Side-chain substitutions in a nanobody against a Paraburkholderia lacunae cytoplasmic protein

The target, a cytoplasmic protein from Paraburkholderia lacunae: MIEDRDLALEVSNRMLKINASIDDSIIFVQQHCSVEEIERFKMAMGEVMYKVFEEALIPIYKKHPDLVPKGQRVSGIND

The starting binder, a nanobody: QVKLEESGGGSVQAGGSLRLSCAASGHIDNNYYMGWFRQVPGKEREGVARINSSGSVTWYADSVRDRFTISQDNAKNTVYLQMNSLKLEDTAIYYCTLLEIFTRSGTFFERVWGQGTQVTVSS

This is the structural model for those sequences.
């Protein structure tokens, strides 16, 4: 993905922040919306967050395995 | 570790029907959903249908809406994809998938894929 490690680290942090913001939105929906809305939103956003992980983070981690967050297991990289 | 075992693929003439099954085994947390993706060689994998763990919510790709139905057994560890009015463009490898979502303390995911089952629709 990205050759320079310092740039790869910055991009990976930006992608993690995007997923964290999506997770915050799920929390907001859980606190304010109906059960059906919650479950539908979680299912939809689960796919979005996984796509960010699959398309952006996994390629960065394959090139720079040391960037995988501490305590996180990523299949085929640090498992 | 969750394992998925698919069955029900095969060949059928256009306009026909097939029913895919996917049984999940192993330890599964309550925060997950199951579904089906399909892939035509040389193209990106695409979502077909999804169902949450309770069965209360489903999703369908526009290309299969009203023709395919996803459902689950009372046991909640097996999902089915009823595929009706099959078209030539439905020919693909169909993959069962399960996604566990860990939304608190992180956005990490456990995604499991089945081995894939071929569906071939002929004229």
């Amino acid at each position: 993905m990205i050759e320079d490690r310092d740039l790869a680290l910055e991009v990976s942090n930006r992608m993690l922040k995007i997923n964290a913001s999506i997770d915050d939105s799920i929390i907001f929906v859980q606190q304010h919306c109906s059960v059906e809305e919650i479950e539908r939103f979680k299912m939809a956003m689960g796919e979005v967050m996984y796509k960010v992980f699959e398309e952006a983070l996994i390629p960065i981690y394959k090139k720079h395995p040391d960037l995988v967050p501490k305590g996180q297991r990523v299949s085929g990289i640090n498992d | 570790q969750v394992k998925l075992e698919e069955s029900g693929g095969g060949s059928v003439q256009a306009g026909g029907s097939l029913r895919l099954s996917c049984a999940a085994s192993g330890h599964i947390d309550n925060n997950y959903y199951m579904g089906w993706f399909r892939q035509v060689p040389g193209k990106e994998r695409e979502g077909v249908a999804r169902i949450n763990s309770s069965g209360s919510v489903t999703w369908y790709a526009d290309s299969v809406r009203d023709r395919f139905t996803i459902s689950q057994d009372n046991a909640k560890n097996t999902v089915y994809l009823q595929m009706n009015s099959l078209k030539l463009e439905d020919t693909a490898i169909y993959y069962c998938t399960l996604l566990e979502i860990f939304t608190r303390s992180g956005t990490f995911f456990e995604r499991v894929w089945g081995q894939g089952t071929q569906v071939t629709v002929s004229s």

The site was mostly helical. The binder's Tyr33 (CDR1) and Arg50 (CDR2) met target Met43 and Glu47, while CDR3 covered target Met49 and Tyr50 and reached a loop carrying Gln72 and Arg73. Numbering is sequential along each chain and follows no antibody scheme. Every structure and binding outcome here came from computation, not experiment. Each round altered the template, meaning the best design so far.

Round 1 changed binder Val57, which rested against target Glu39 and Arg40, to Gly. Predicted affinity fell sharply, and the binder could not be placed reliably. Glycine probably both removed packing and loosened CDR2.

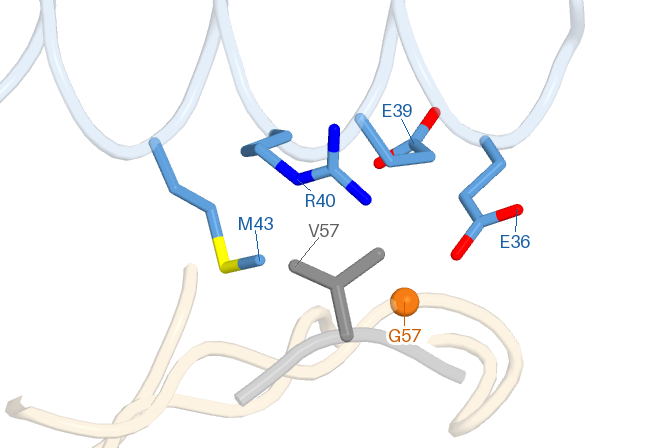
Val57 to Gly, with the old side chain in gray, the new residue in orange, and target Glu36, Glu39, Arg40 and Met43 in blue. Dashes in these pictures mark polar contacts in a single prediction; the text goes by what most predictions agree on, which may be fewer bonds.

Round 2 changed Phe109 to Ile, replacing a ring that lay against target Met49, Tyr50 and Phe53. The substitution was predicted to be beneficial and entered the template. Isoleucine kept Met49 and Tyr50 but gave up Phe53, suggesting that fit mattered more here than reach.

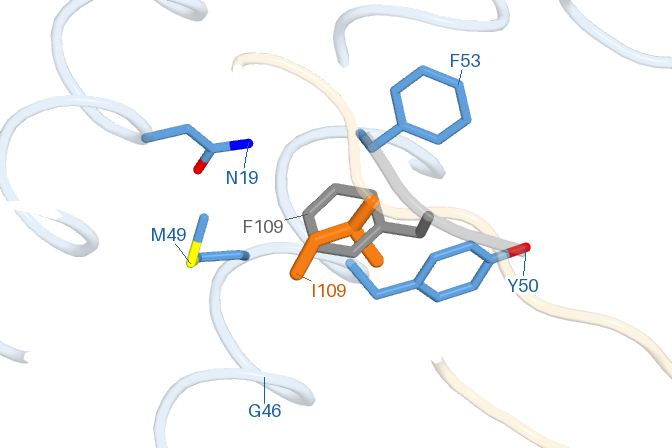
Phe109 to Ile, beside target Met49, Tyr50 and Phe53.

Round 3 changed Ile101, which only grazed target Lys42, to Phe. Predicted affinity rose, and the substitution was kept. The ring lay against target Lys42 and Met49, and binder Tyr33 gained contact with target Gly46. The larger side chain probably filled space that isoleucine had left open.

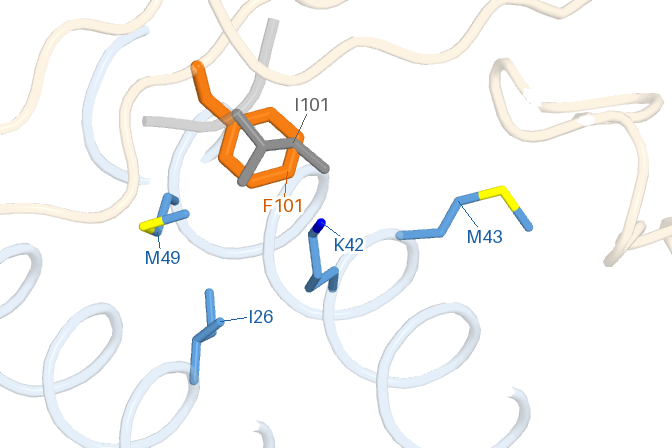
Ile101 to Phe, near target Lys42 and Met49.

In round 4, Ser105, in faint contact with target Asp23, became Pro. The variant came out behind in the prediction. Proline found no lasting partner, and binder Tyr33, Phe101 and Glu110 lost packing against target Gly46, Met49 and Arg73, respectively. Its constrained backbone may have reshaped CDR3.

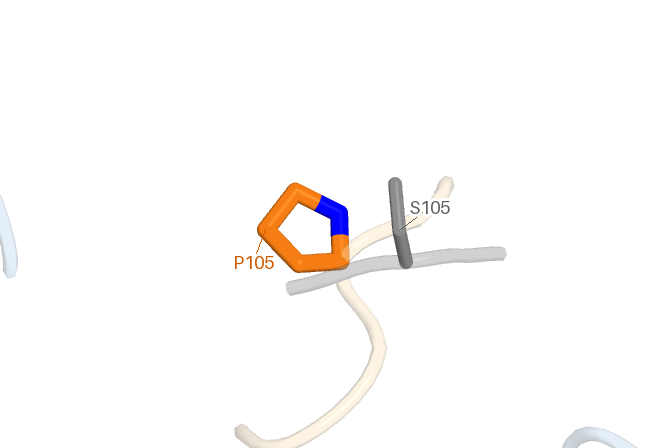
Ser105 to Pro, with no target residue close enough to draw.

Round 5 combined Thr58 to Glu with Arg111 to Leu. The threonine's backbone had hydrogen-bonded to target Arg40, while the arginine had formed a salt bridge with target Glu47 and leaned on Tyr50. The pair was predicted to be strongly deleterious, and no dependable pose emerged. Losing the salt bridge was a plausible cause, though the two effects could not be separated.

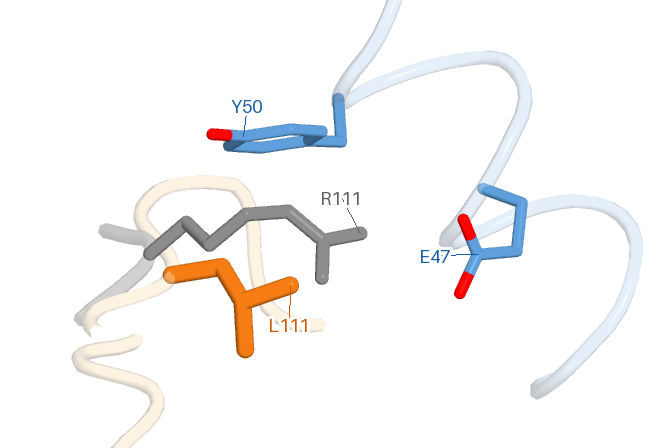
Arg111 to Leu, with target Glu47 and Tyr50.

Round 6 changed Trp59, which brushed target Met43, to Gln. Predicted affinity fell. Gln59 and binder Asn52 both settled against Met43, but binder Arg45 lost a salt bridge to target Glu54, and binder Tyr33 and Arg50 lost some packing. The tryptophan may have served mainly to position its neighbors.

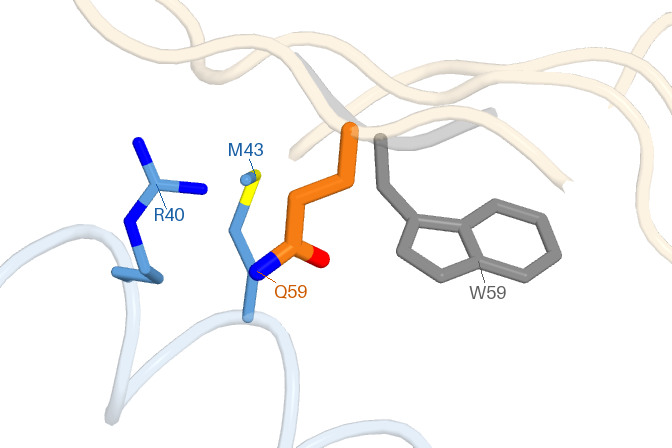
Trp59 to Gln, near target Arg40 and Met43.

Round 7 changed Asp29 to Asn, at a CDR1 position with no persistent target contact. This design came out ahead in the prediction and became the template. Asparagine found no partner either, and a few contacts elsewhere lapsed, including that of binder Phe101 with target Met49. The contacts did not explain the gain.

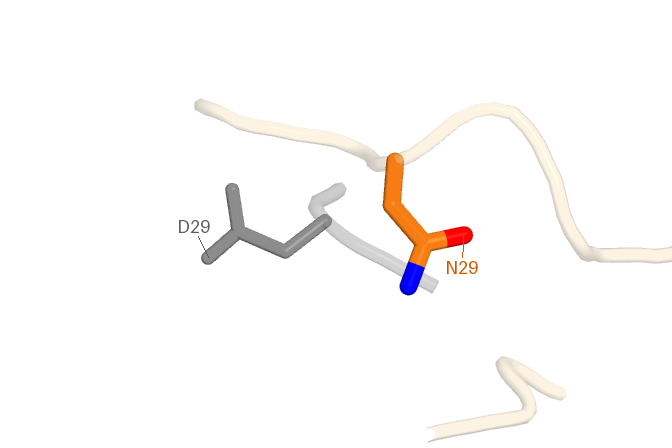
Asp29 to Asn, with no target residue within drawing range.

Round 8 paired Tyr33 to Ile with Arg50 to Phe. Both original residues had lain against target Met43 and Glu47, with the tyrosine also touching Gly46 and supplying hydrogen bonds, and the arginine forming a salt bridge to Glu47. The result was expected to be a much weaker binder. The replacements touched only Met43, probably because nonpolar side chains suit methionine but offer a carboxylate little.

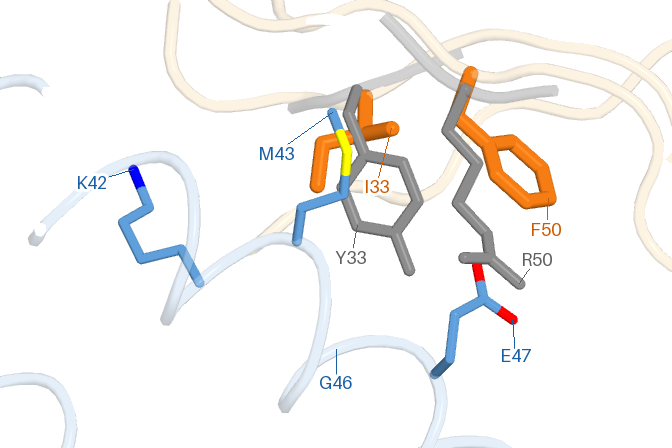
Tyr33 to Ile and Arg50 to Phe, facing target Met43, Gly46 and Glu47.

Round 9 changed Ile109 to Leu and Arg111 to Asn, altering both the packing against target Met49 and Tyr50 and a partner of target Glu47. Predicted affinity fell steeply, and the binder's placement became uncertain. Short, neutral asparagine could not replace a salt bridge, although leucine's different shape may also have contributed.

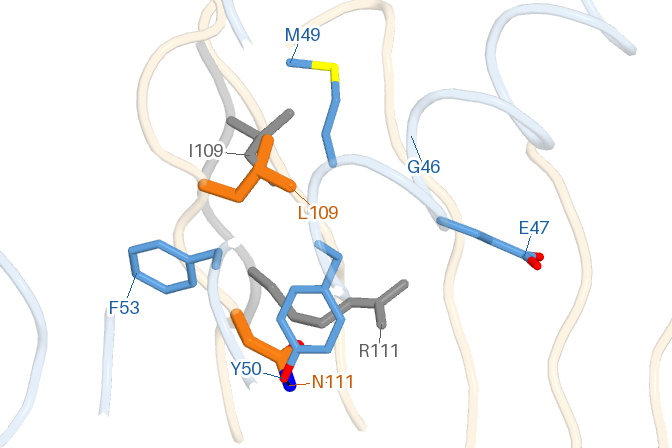
Ile109 to Leu and Arg111 to Asn, with target Glu47, Met49 and Tyr50.

In round 10, Tyr33, a hydrogen-bond partner of target Glu47, became Trp, and Ile109, beside target Met49 and Tyr50, became Thr. The variant came out far behind in the prediction, with no trustworthy pose. Tryptophan may have crowded the helix, or threonine may have been too polar for its patch.

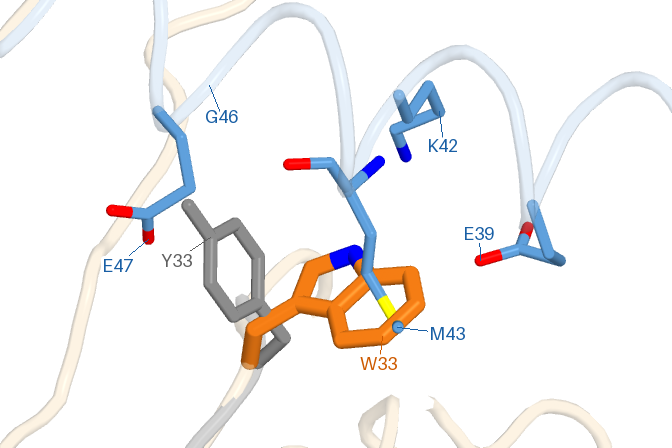
Tyr33 to Trp, with the variant laid onto the earlier design's pose near target Met43, Gly46 and Glu47.

Round 11 changed Ile109 to Gly, removing its side chain from target Met49 and Tyr50. This was predicted to be highly deleterious. Glycine only skimmed Tyr50, and new contacts from binder Phe108 to target Phe53 and Gln72 did not compensate. Together with round 2, this suggested a need for moderate hydrophobic bulk.

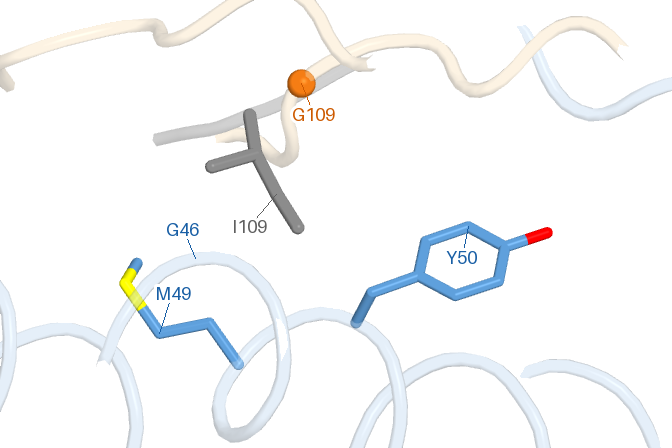
Ile109 to Gly, beside target Gly46, Met49 and Tyr50.

Round 12 changed Arg111, which spanned target Glu47 and Tyr50, to His. Predicted affinity fell greatly, and no convincing pose was found. Histidine, shorter and mostly uncharged at neutral pH, probably could not sustain the salt bridge.

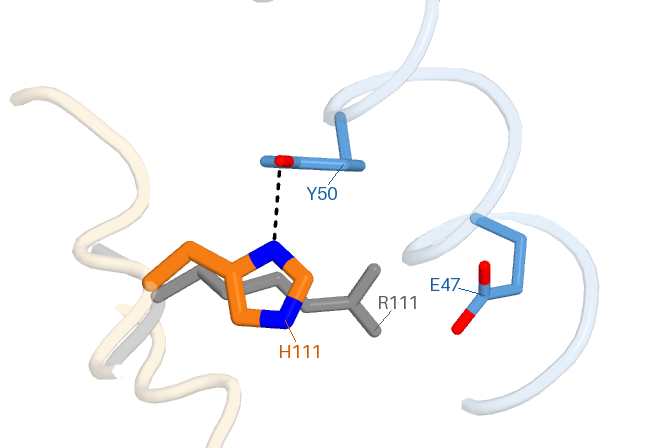
Arg111 to His, with target Glu47 and Tyr50.

Round 13 changed Ser105, by then without a consistent target contact, to Thr. The variant was expected to be a far weaker binder. Threonine also stayed clear of the target, and binder Tyr33 lost contact with target Gly46. That small change did not explain so large an effect, though both proline and threonine might have disturbed the loop's shape.

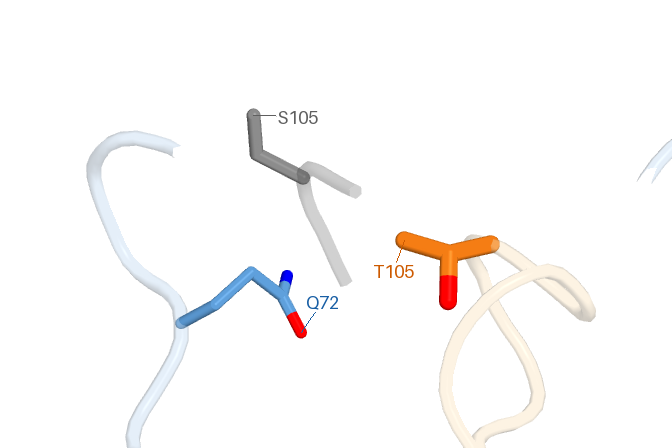
Ser105 to Thr, with the old binder laid onto the new pose near target Gln72.

In round 14, Arg50, which touched target Met43 and paired with Glu47, became Pro. The design came out far behind in the prediction. Proline kept Met43 but lost the salt bridge, the binder shifted, and its Tyr33 lost a hydrogen bond to the Glu47 backbone. Both the missing charge and a distorted strand could have contributed.

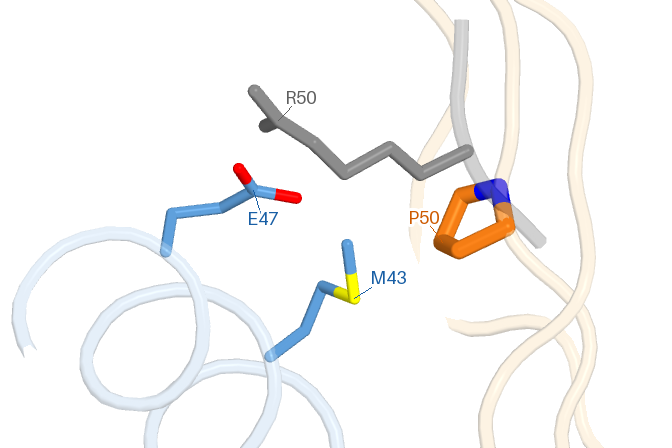
Arg50 to Pro, facing target Met43 and Glu47.

Round 15 combined Thr107 to Gly with Phe108 to His. The threonine had touched target Gln72, and the phenylalanine had covered target Asn19, Ala20, Asp23 and Met49. Predicted affinity rose, and both substitutions were carried forward. The positions traded partners: Gly107 lightly touched the ring's former patch, while His108 lay against Gln72 and hydrogen-bonded to it. Binder Trp113 also gained packing against target Tyr50. Glycine's flexibility may have let histidine reach a polar partner, but neither substitution was tested alone.

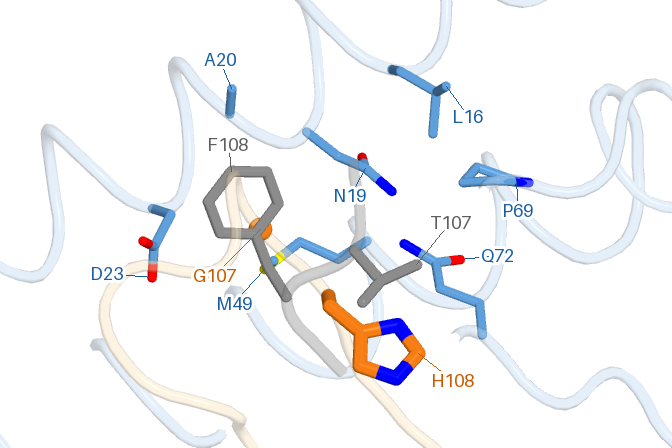
Thr107 to Gly and Phe108 to His, among target Asn19, Ala20, Asp23, Met49 and Gln72.

Round 16 changed Arg111, still engaged with target Glu47 and Tyr50, to Tyr. The substitution was predicted to be severely deleterious. The ring preserved contact with Tyr50, but the salt bridge disappeared, as did hydrogen bonds from binder Tyr33 to the Glu47 side chain and from binder Thr58 to target Arg40. Packing alone was apparently insufficient here.

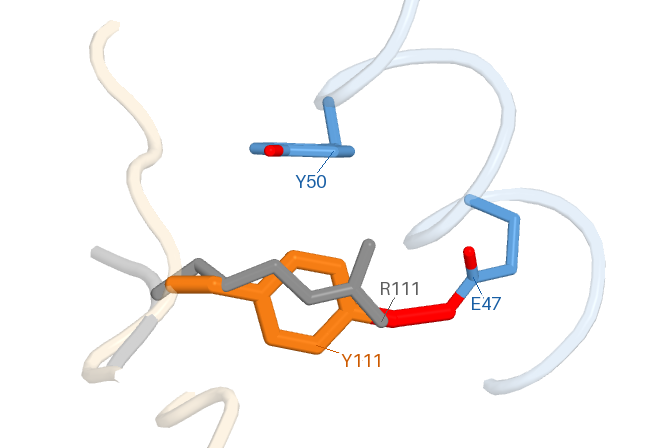
Arg111 to Tyr, with target Glu47 and Tyr50.

Round 17 changed Arg50 to Gly and Arg111 to Lys, replacing both salt-bridge partners of target Glu47. The result was expected to be a weaker binder. Lysine retained the bridge and the contact with target Tyr50, whereas glycine scarcely reached target Met43 and binder Tyr33 lost part of its hold. The loss was milder than with other replacements of Arg111, hinting that positive charge mattered there.

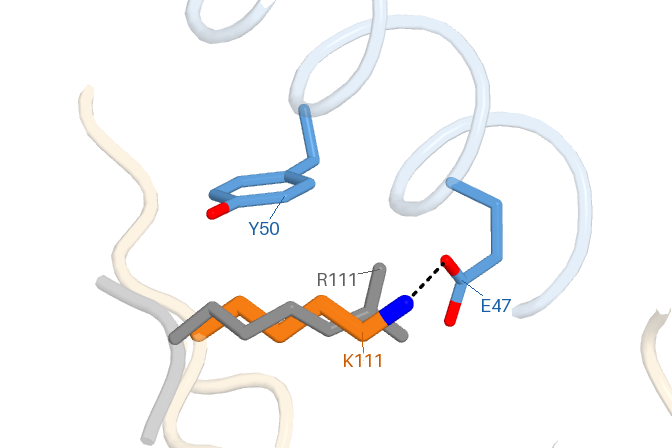
Arg111 to Lys, with target Glu47 and Tyr50.

Round 18 changed Asn31, hydrogen-bonded to target Lys42, to Lys. Predicted affinity fell sharply. The new lysine had no stable partner, binder His108 lost its hydrogen bond to target Gln72, and binder Trp113 left target Tyr50. Repulsion between the two lysines was a likely cause.

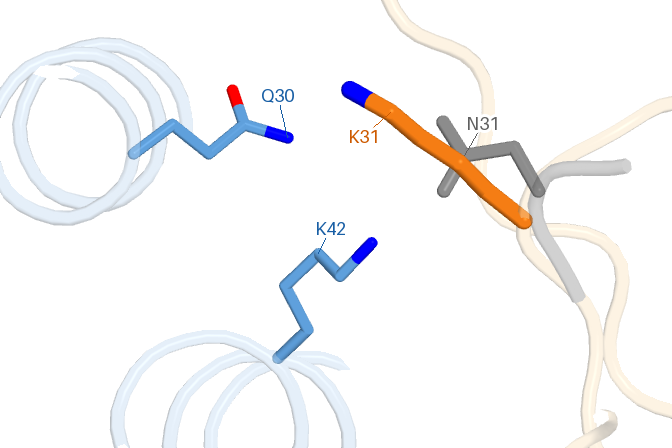
Asn31 to Lys, near target Gln30 and Lys42.

Round 19 changed Phe101 to Ile and His108 to Phe. The former had rested on target Lys42 and Gly46, and the latter had hydrogen-bonded to target Gln72. The pair came out behind in the prediction. Ile101 kept only Lys42, while Phe108 lost the hydrogen bond but spread over target Phe53, Tyr61, Pro69, Gln72 and Val74. Broader contact apparently did not offset the losses, consistent with round 3's preference for a ring at position 101.

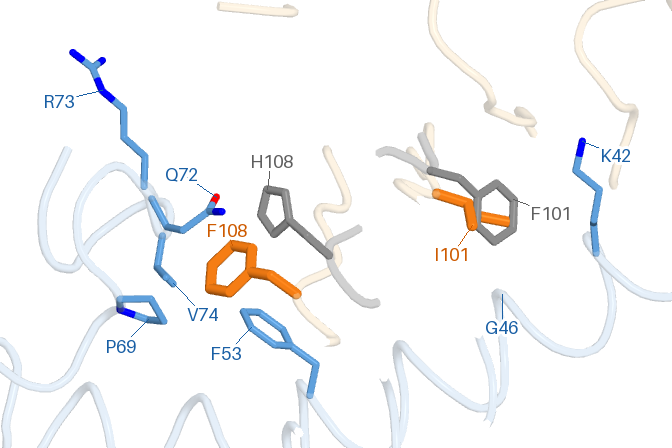
Phe101 to Ile and His108 to Phe, among target Lys42, Gly46, Phe53, Pro69 and Gln72.

The best design was the template from round 15, carrying Asp29 to Asn, Ile101 to Phe, Thr107 to Gly, Phe108 to His and Phe109 to Ile. It was expected to be a much stronger binder than the starting nanobody, and its interface was modelled with confidence.

Its sequence: QVKLEESGGGSVQAGGSLRLSCAASGHINNNYYMGWFRQVPGKEREGVARINSSGSVTWYADSVRDRFTISQDNAKNTVYLQMNSLKLEDTAIYYCTLLEFFTRSGGHIERVWGQGTQVTVSS

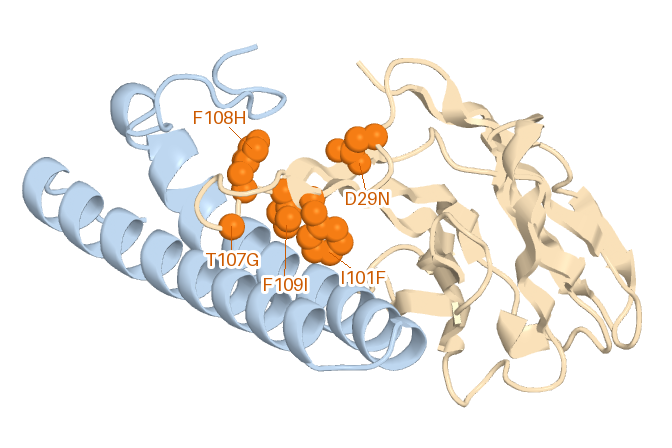
The final complex, with the target in pale blue, the binder in pale orange, and side chains that differ from the start as orange spheres.

Above all, the predictions favored a binder that surrounded target Glu47 with a hydrogen-bonding tyrosine at position 33 and long, positive side chains at 50 and 111. Beside this polar center, they favored well-fitted hydrophobic packing: isoleucine at 109 against target Met49 and Tyr50, phenylalanine at 101 over target Lys42 and Gly46, and valine at 57 against target Glu39 and Arg40. At the edges, they preferred binder Asn31 facing target Lys42, and the binder pair Gly107 and His108 near target Gln72.

The predictions disfavored removing a partner of Glu47, trimming binder positions 57 or 109 to glycine, and placing a lysine opposite target Lys42. They also preferred Asn29, Trp59 and Ser105 in the binder to the alternatives tried, so a residue with little target contact was not necessarily free to change.